# Designing a minibinder for a Bacillus heptose bisphosphate phosphatase

The target is D,D-heptose 1,7-bisphosphate phosphatase from Bacillus.

Target sequence: MVYKFNLNIDNRIYEVLTDRVRFVNKPEDIYLLPGAADAIAIFNRQGYMVLVTSNQGGVGLGYMTQEELLEIHKHMQEKLINENAGAHIQEFAACIHRPKDGCSCRKPEAGMLLQLAQKYDIDLASSYMIGDQETDICAGKKAGTRTVRIADSLEETKANLKFPSLLNVALGNIF

Starting binder: SEIEEEIDMHLEFMKEQVEENKRDPKVARNLKIGLEKLYELKKRVPPEEALKIARKSIRIGLSDPEGFRKLLEKLEKEV

Modelled complex:
Amino acid sequence: MVYKFNLNIDNRIYEVLTDRVRFVNKPEDIYLLPGAADAIAIFNRQGYMVLVTSNQGGVGLGYMTQEELLEIHKHMQEKLINENAGAHIQEFAACIHRPKDGCSCRKPEAGMLLQLAQKYDIDLASSYMIGDQETDICAGKKAGTRTVRIADSLEETKANLKFPSLLNVALGNIF
Amino acid sequence: SEIEEEIDMHLEFMKEQVEENKRDPKVARNLKIGLEKLYELKKRVPPEEALKIARKSIRIGLSDPEGFRKLLEKLEKEV
């Protein structure tokens, strides 16, 4: 059985250690969040397929090219593997449509999750959608996944589970 | 209009950047203040000019949030 889960790639894998906005960064500006690579490696070792989905409307608006986005994804995978050899992400998927283009792929819509499930023959009901925004949770619910919110203990969420970090999810032994 | 809808998409994109950077209060504050000024400029200048200002200022703001705020504060006062 192949499971998937989804991360908001902008917030829970890496951080930017410059004055720059996280969206437009050079490879040298990106720094992995503590525990992110280890969490992904744990999921992979448990037999989960790790998939990432993100909303990248800046591509459609012209602030970044598709080629630049692909290079960012390649660099992120390289940094993850360098920190933990088991930290493999099977695919980085992105919605590149402009905000309000009305596409089916931009979260909170489920289109990216449904497309990845078809591509990899994933049982969505046995999968987890993990995100740090309620739009991630809504996308997971629409796709029929279980849902995990990354948030402080005081934040309300409609997710099935809540944890403060991705590593806490991996160590929580909920799979 | 079509151009006004495009302006709104750029503004929505920058609103998202404020949220994505909430863990860095200085960045988030500079983006938020600049974005508020950009909303005010949208009301006061022709749509074509507003679109040019939005695209140029946001491109600056993605690399230089403080520069974004200062540029828009200056432009708002000149209108």

All structures and outcomes here are computed predictions and may not reflect real binding.

## 1. F13I + R55E

F13I + R55E is predicted to make the binder less sticky toward the target. Binder F13, in helix 1, lies against target F23, G58, L61 and Y63. Isoleucine keeps L61 but trades the others for G57 and P99, and the pose shifts. Binder position 55, in helix 3, only grazes target Y63 with either charge. A flat ring may fit this patch better than a branched side chain. The starting binder remains the template.

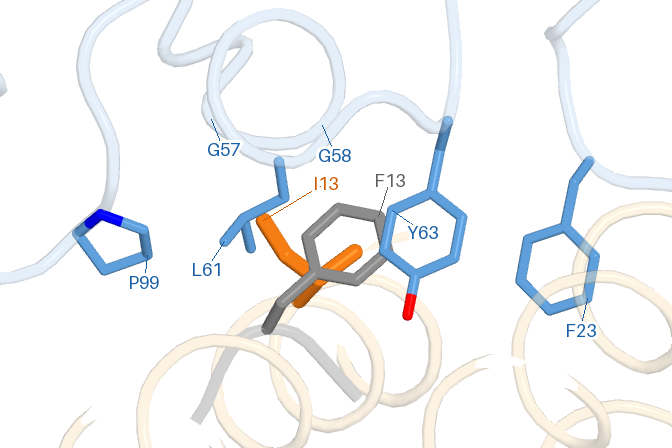
F13I beside target F23, G57, G58, L61, Y63 and P99, with the old side chain gray, the new one orange and target residues blue. These views use one predicted model apiece and draw its polar contacts as dashes; the text follows the consensus of the predictions, so the two can differ.

## 2. E20R + R59Y

Placed in the template, E20R + R59Y seems strongly unfavorable to predicted binding. Binder E20, in a loop, hydrogen-bonds to target Q133 and R22. Arginine loses these bonds and brings positive charge near target R12. In helix 3, binder Y59 still rests on target Y63 but lacks the arginine's hydrogen bond to the target G62 backbone. Either change could be costly.

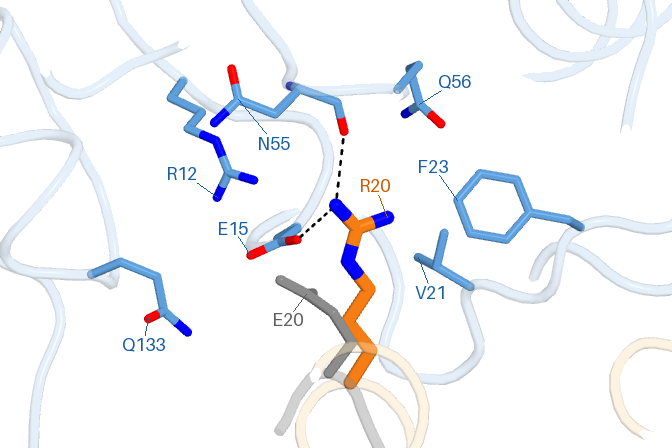
E20R with target R12, E15, F23 and Q133 among the residues drawn.

## 3. M9D + F13Y

The computed effect of M9D + F13Y on binding is unfavorable. Binder M9, in helix 1, lies along target R98 and K100. Aspartate adds a salt bridge to R98 and a hydrogen bond to the K100 backbone, but sits near the like charge of target D101. Binder Y13 trades target F23 for G57, and binder N21 loses its bond to the target R22 backbone. The repulsion and lost contacts may outweigh the gains.

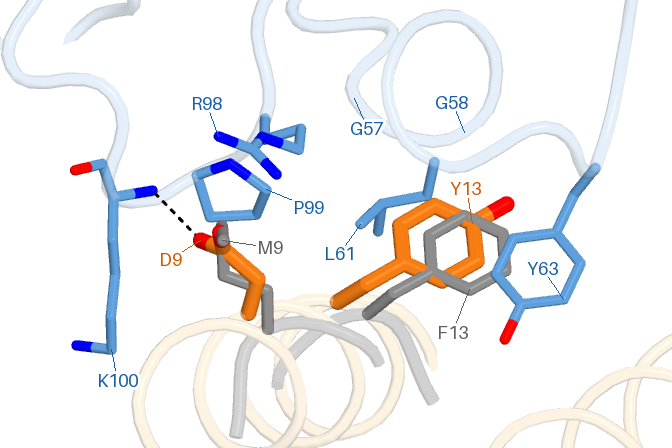
F13Y and M9D with target G57, G58, L61, Y63, R98, P99 and K100.

## 4. F13M + Q17N

F13M + Q17N leaves the modelled binder much less sticky. Binder M13 retains only target L61 and Y63, while the shorter N17 no longer reaches target V21. Binder E16 also loses its salt bridge to target R106. Thinner contact along helix 1 plausibly explains the drop.

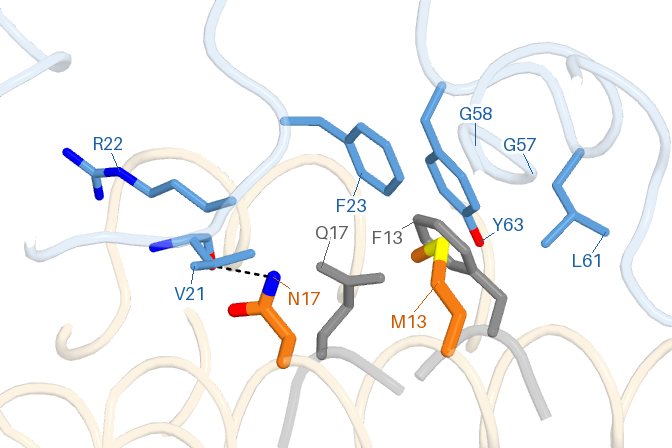
F13M and Q17N near target V21, F23, G58, L61 and Y63.

## 5. M9L + L62H

In the template, M9L + L62H appears highly unfavorable to predicted binding. Binder L62, in helix 3, normally nestles among target V21, F23, V24 and Y63 and shares a backbone hydrogen bond with V21. Polar histidine may suit this hydrophobic patch poorly, but the complex cannot be placed reliably, so the new contacts of both substitutions are unknown.

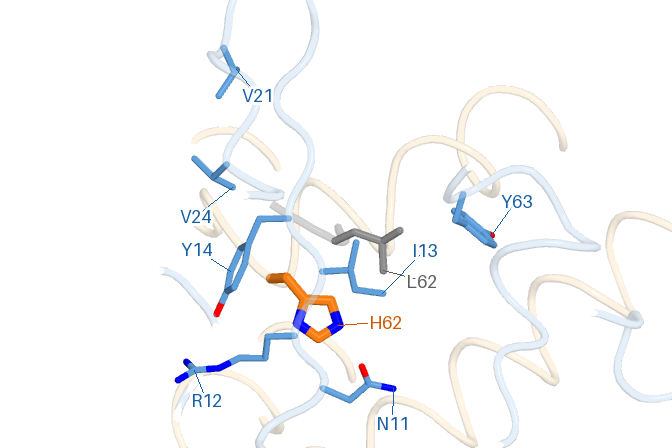
L62H with target V21, V24 and Y63 among the residues drawn.

## 6. M9Y + E76L

For M9Y + E76L, the expected effect on binding is unfavorable. Binder Y9 lies against target R98 and K100 just as methionine does. Binder position 76, in helix 4, makes no lasting contact before or after. The contacts do not explain this result.

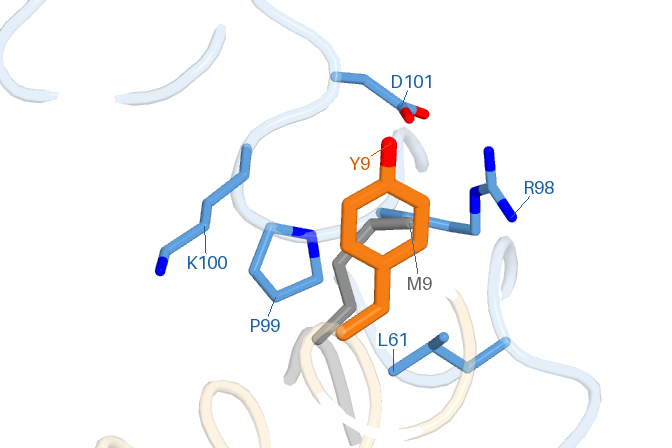
M9Y beside target L61, R98, P99, K100 and D101.

## 7. E12R + L62V

E12R + L62V is predicted to render the binder far less sticky, and no dependable pose emerges. In the template, binder E12 brushes target P99. Arginine would put positive charge near a basic loop, and valine would shorten the side chain that binder position 62 offers to the hydrophobic patch. Both explanations are conjecture.

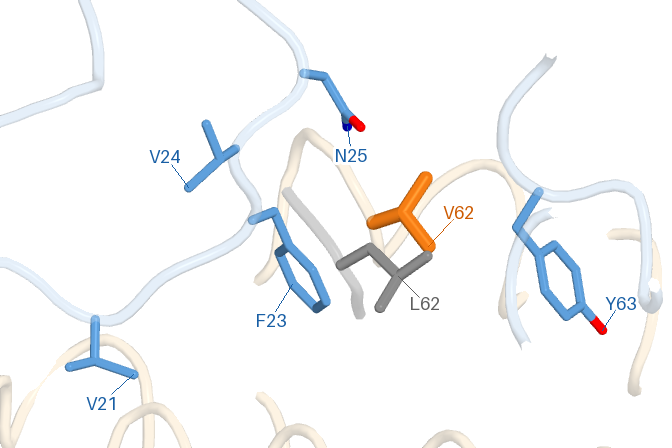
L62V beside target V21, F23, V24, N25 and Y63.

## 8. Q17F + L62V

Introduced into the template, Q17F + L62V seems unfavorable to computed binding. Binder F17 loses the glutamine's contact with target V21, and V62 keeps only a glancing touch on target F23. The pose shifts, parting binder F13 from target F23 and binder N21 from target V21 and R22. Valine may be too short to take over leucine's role.

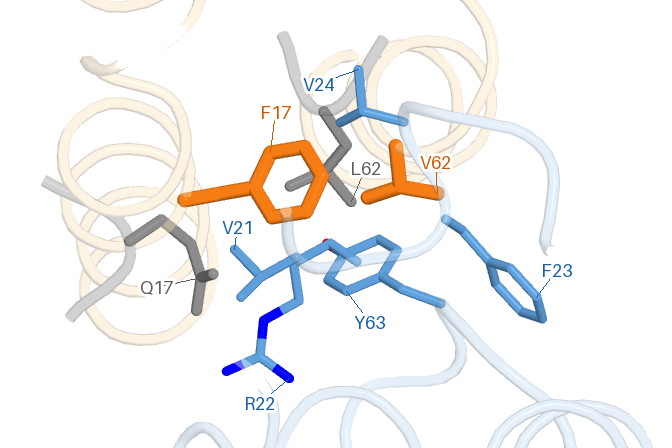
L62V and Q17F with target V21, R22, F23, V24 and Y63.

## 9. D24Q + I58Y

The predicted effect of D24Q + I58Y on binding is strongly unfavorable. In the template, binder loop residue D24 skims target T18, and I58 in helix 3 rests against target Y63. A bulky tyrosine might crowd that ring, but the new pose is too uncertain to show it.

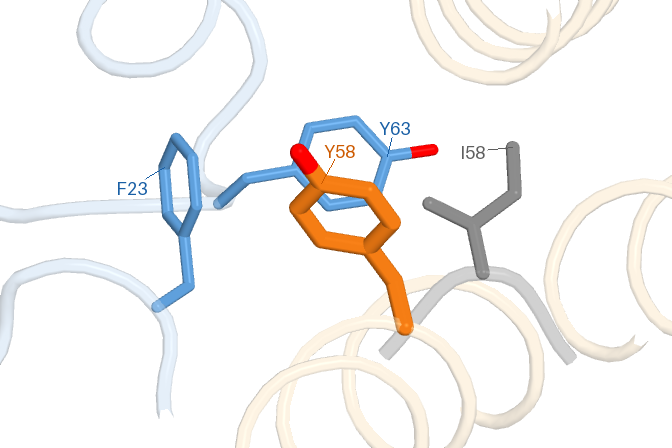
I58Y beside target F23 and Y63.

## 10. S63D + P65N

S63D + P65N makes the binder much less sticky in the prediction. Binder S63 and P65, where helix 3 gives way to helix 4, lightly touch the target loop from D19 to V21. Neither replacement holds a contact, and the binder adopts a different pose. The original residues may matter mainly for shaping the turn.

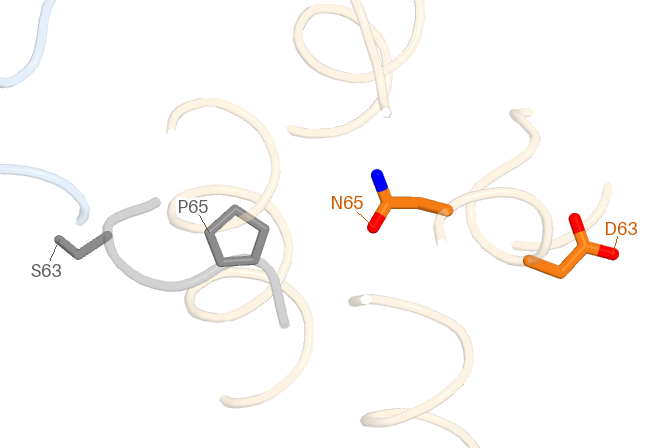
S63D and P65N, with the old binder laid onto the new pose and no target residue close enough to draw.

## 11. M9Q + N21D

Placed in the template, M9Q + N21D seems favorable to predicted binding. Binder Q9 keeps methionine's contacts with target R98 and K100 and adds hydrogen bonds to the K100 backbone and to D101. A neutral amide can donate to D101, whereas the aspartate in design 3 brings a like charge.

Binder D21 gives up the asparagine's contacts with target V21 and R22 and only grazes target R12. Meanwhile, binder E6 gains a salt bridge to target R98, binder L31 meets target F23, and binder F13 exchanges F23 for G57. Q9 offers the clearer explanation, but neither substitution is tested alone. Both carry forward as the new template.

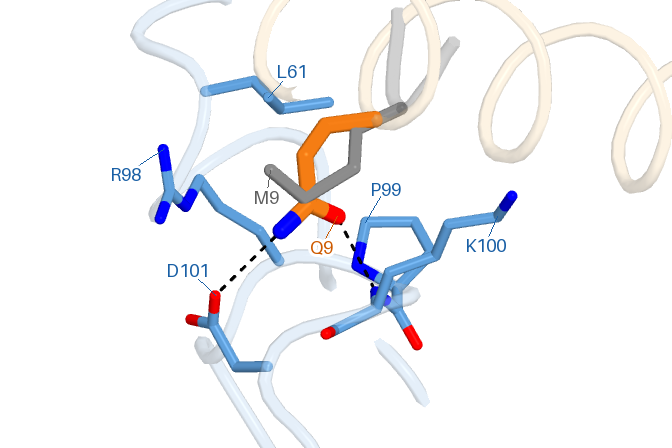
M9Q beside target L61, R98, P99, K100 and D101.

## 12. R23K + A54K

The modelled effect of R23K + A54K on binding is sharply unfavorable. In this template, binder loop residue R23 forms a salt bridge with target E15 and both touches target R20 and hydrogen-bonds to its backbone. Lysine merely brushes target D132, suggesting that charge alone cannot replace arginine's reach and hydrogen bonding. Binder position 54 stays marginal to target Y63, and the salt bridge from binder E6 to target R98 disappears.

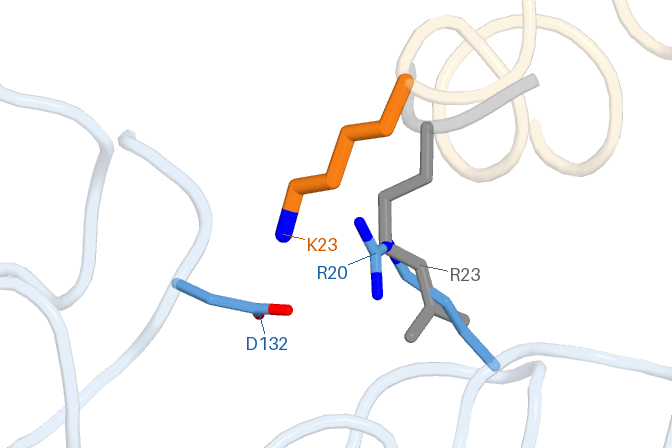
R23K with target R20 and D132, the old binder laid onto the new pose.

## 13. D8Q + E16H

D8Q + E16H is expected to leave the binder far less sticky. Binder Q8 loses the aspartate's contact with target K100, and H16 trades a salt bridge to target R106 for contact with target F23. Binder Q9 also lets go of target R98 and D101. Although binder E12 now pairs with target K100, removing acids from helix 1 probably weakens its match to this basic surface.

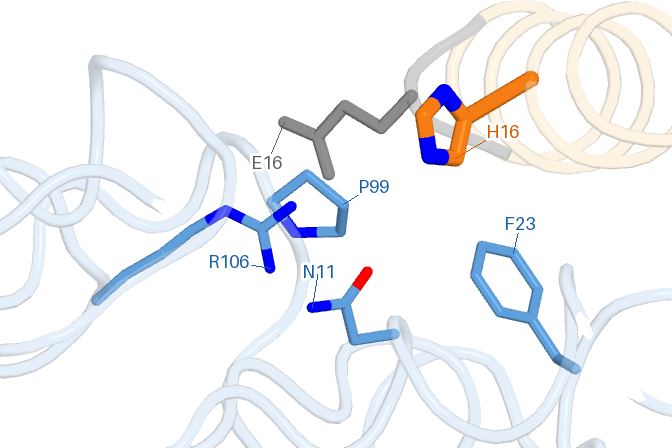
E16H beside target N11, F23, P99 and R106.

## 14. E6D + D21Y

In the template, E6D + D21Y appears very unfavorable to computed binding, with no trustworthy pose. Aspartate at binder position 6 may be too short for the salt bridge to target R98, while Y21 puts a large ring where a small acid skims target R12. Their effects cannot be separated.

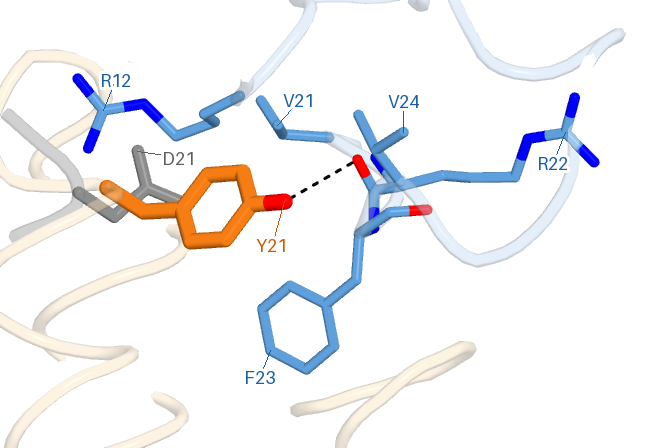
D21Y beside target R12, V21, R22, F23 and V24.

## 15. Q17H + R55E

For Q17H + R55E, the predicted effect on binding is favorable. Binder position 17 lies against target F23 as either glutamine or histidine, and position 55 still only grazes target Y63. Binder L62 loses its contact with F23. The contacts do not account for the gain, and R55E also appears in the weaker design 1, so neither substitution can take the credit. Both join the template.

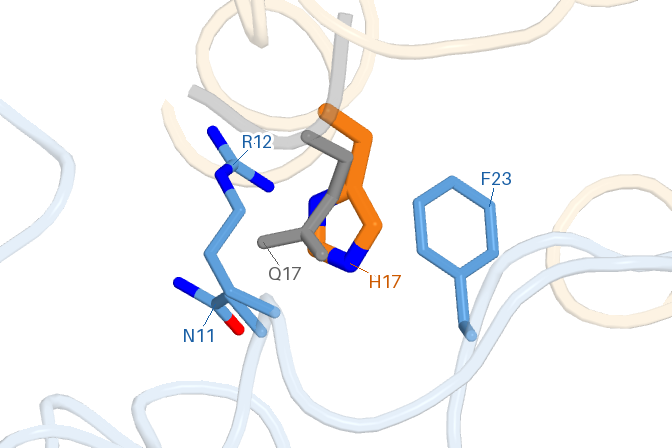
Q17H beside target N11, R12 and F23.

## 16. S63T + P65L

S63T + P65L renders the modelled binder much less sticky. Both binder positions lose their light contacts around target R20 and V21, and the pose shifts. Binder L31 leaves target F23, and binder L62 loses its backbone hydrogen bond with target N25. As in design 10, altering this turn may disturb how neighboring residues meet the target.

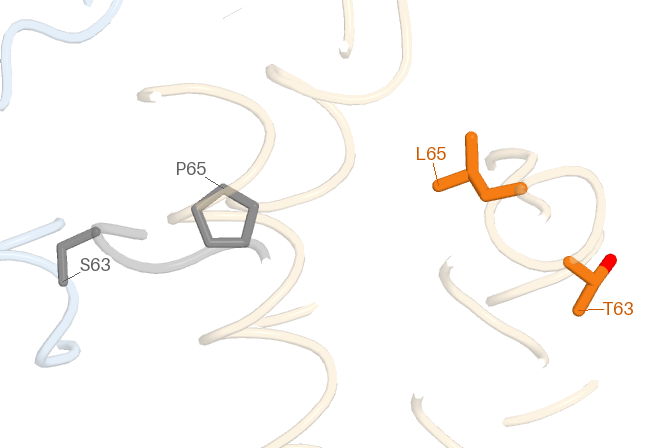
P65L and S63T, with the old binder laid onto the new pose and no target residue within drawing distance.

## 17. E20K + K22R

Put into the template, E20K + K22R seems strongly unfavorable to predicted binding. In this template, binder E20 forms a salt bridge with target R12, while binder K22 just reaches target E155. The new pose is unresolved, but lysine at position 20 would turn attraction into repulsion, consistent with the arginine in design 2.

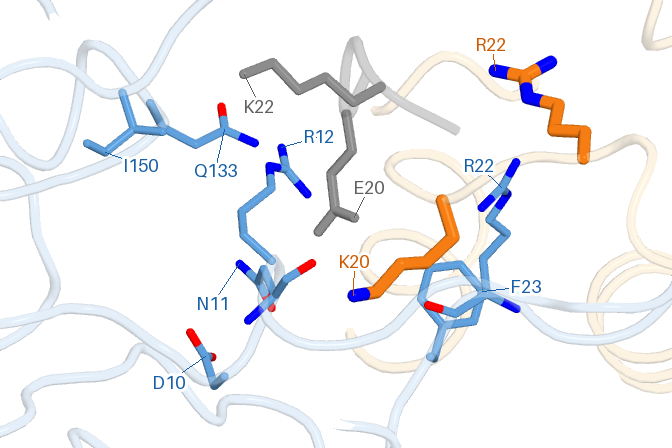
E20K and K22R laid onto the earlier design's pose, with target D10, R12, R22 and Q133 among the residues drawn.

## 18. F13Y + L62F

The computed effect of F13Y + L62F on binding is unfavorable. Binder Y13 keeps target G57, G58, L61 and Y63 and adds F23. Binder F62 touches target F23, N25 and Y63 but lacks leucine's backbone hydrogen bond with N25, and binder L31 loses F23. The larger rings may displace useful interactions even as they add contact. The template is unchanged.

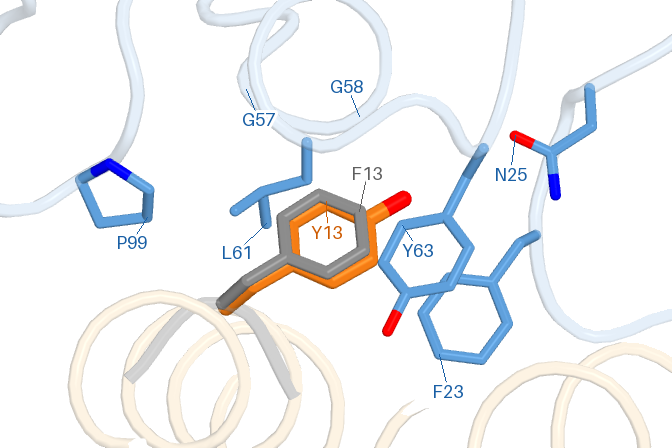
F13Y with target F23, N25, G57, G58, L61, Y63 and P99.

## The final design

Design 15 is the best overall, carrying M9Q + N21D + Q17H + R55E. It is predicted to bind better than the starting binder, and its interface is modelled with confidence.

Final binder: SEIEEEIDQHLEFMKEHVEEDKRDPKVARNLKIGLEKLYELKKRVPPEEALKIAEKSIRIGLSDPEGFRKLLEKLEKEV

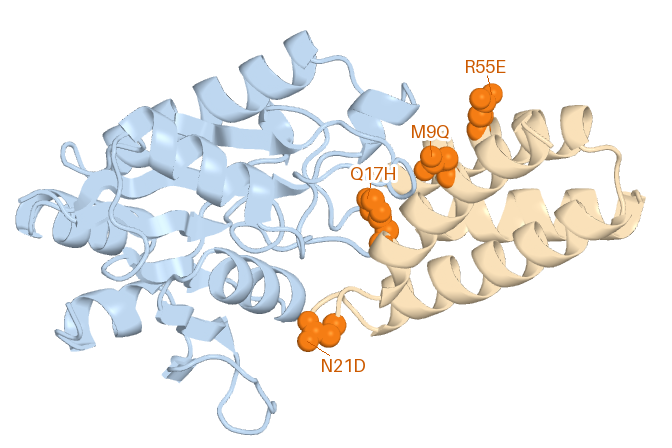
The whole final complex, with the target pale blue, the binder pale orange and the side chains that differ from the start as orange spheres.

## What the predictions favor

Because every design changes a pair of residues, preferences at single positions are inferences. The predictions favor aromatic and hydrophobic contact around target L61, Y63 and F23. Binder H10 and F13 lie against L61 and Y63, with H10 also hydrogen-bonding to Y63, while H17 and L31 cover F23. From helix 3, binder I58, R59 and L62 gather around Y63, with R59 bonding to the target G62 backbone and L62 to target N25. Every design that replaces binder F13 or L62 fares worse, whether the newcomer is smaller or larger.

Around this patch, the predictions favor acids facing the target's arginines: binder E6 with R98, E16 with R106 and E20 with R12. At binder position 9, they favor a neutral hydrogen-bonding side chain such as glutamine, which suits both the target K100 backbone and D101.

They argue against positive charge at binder position 20, removing or shortening the acids of helix 1, exchanging binder R23 for lysine, putting tyrosine at binder position 58 or 59, and altering the binder's S63 and P65 turn, however slight its direct contact with the target.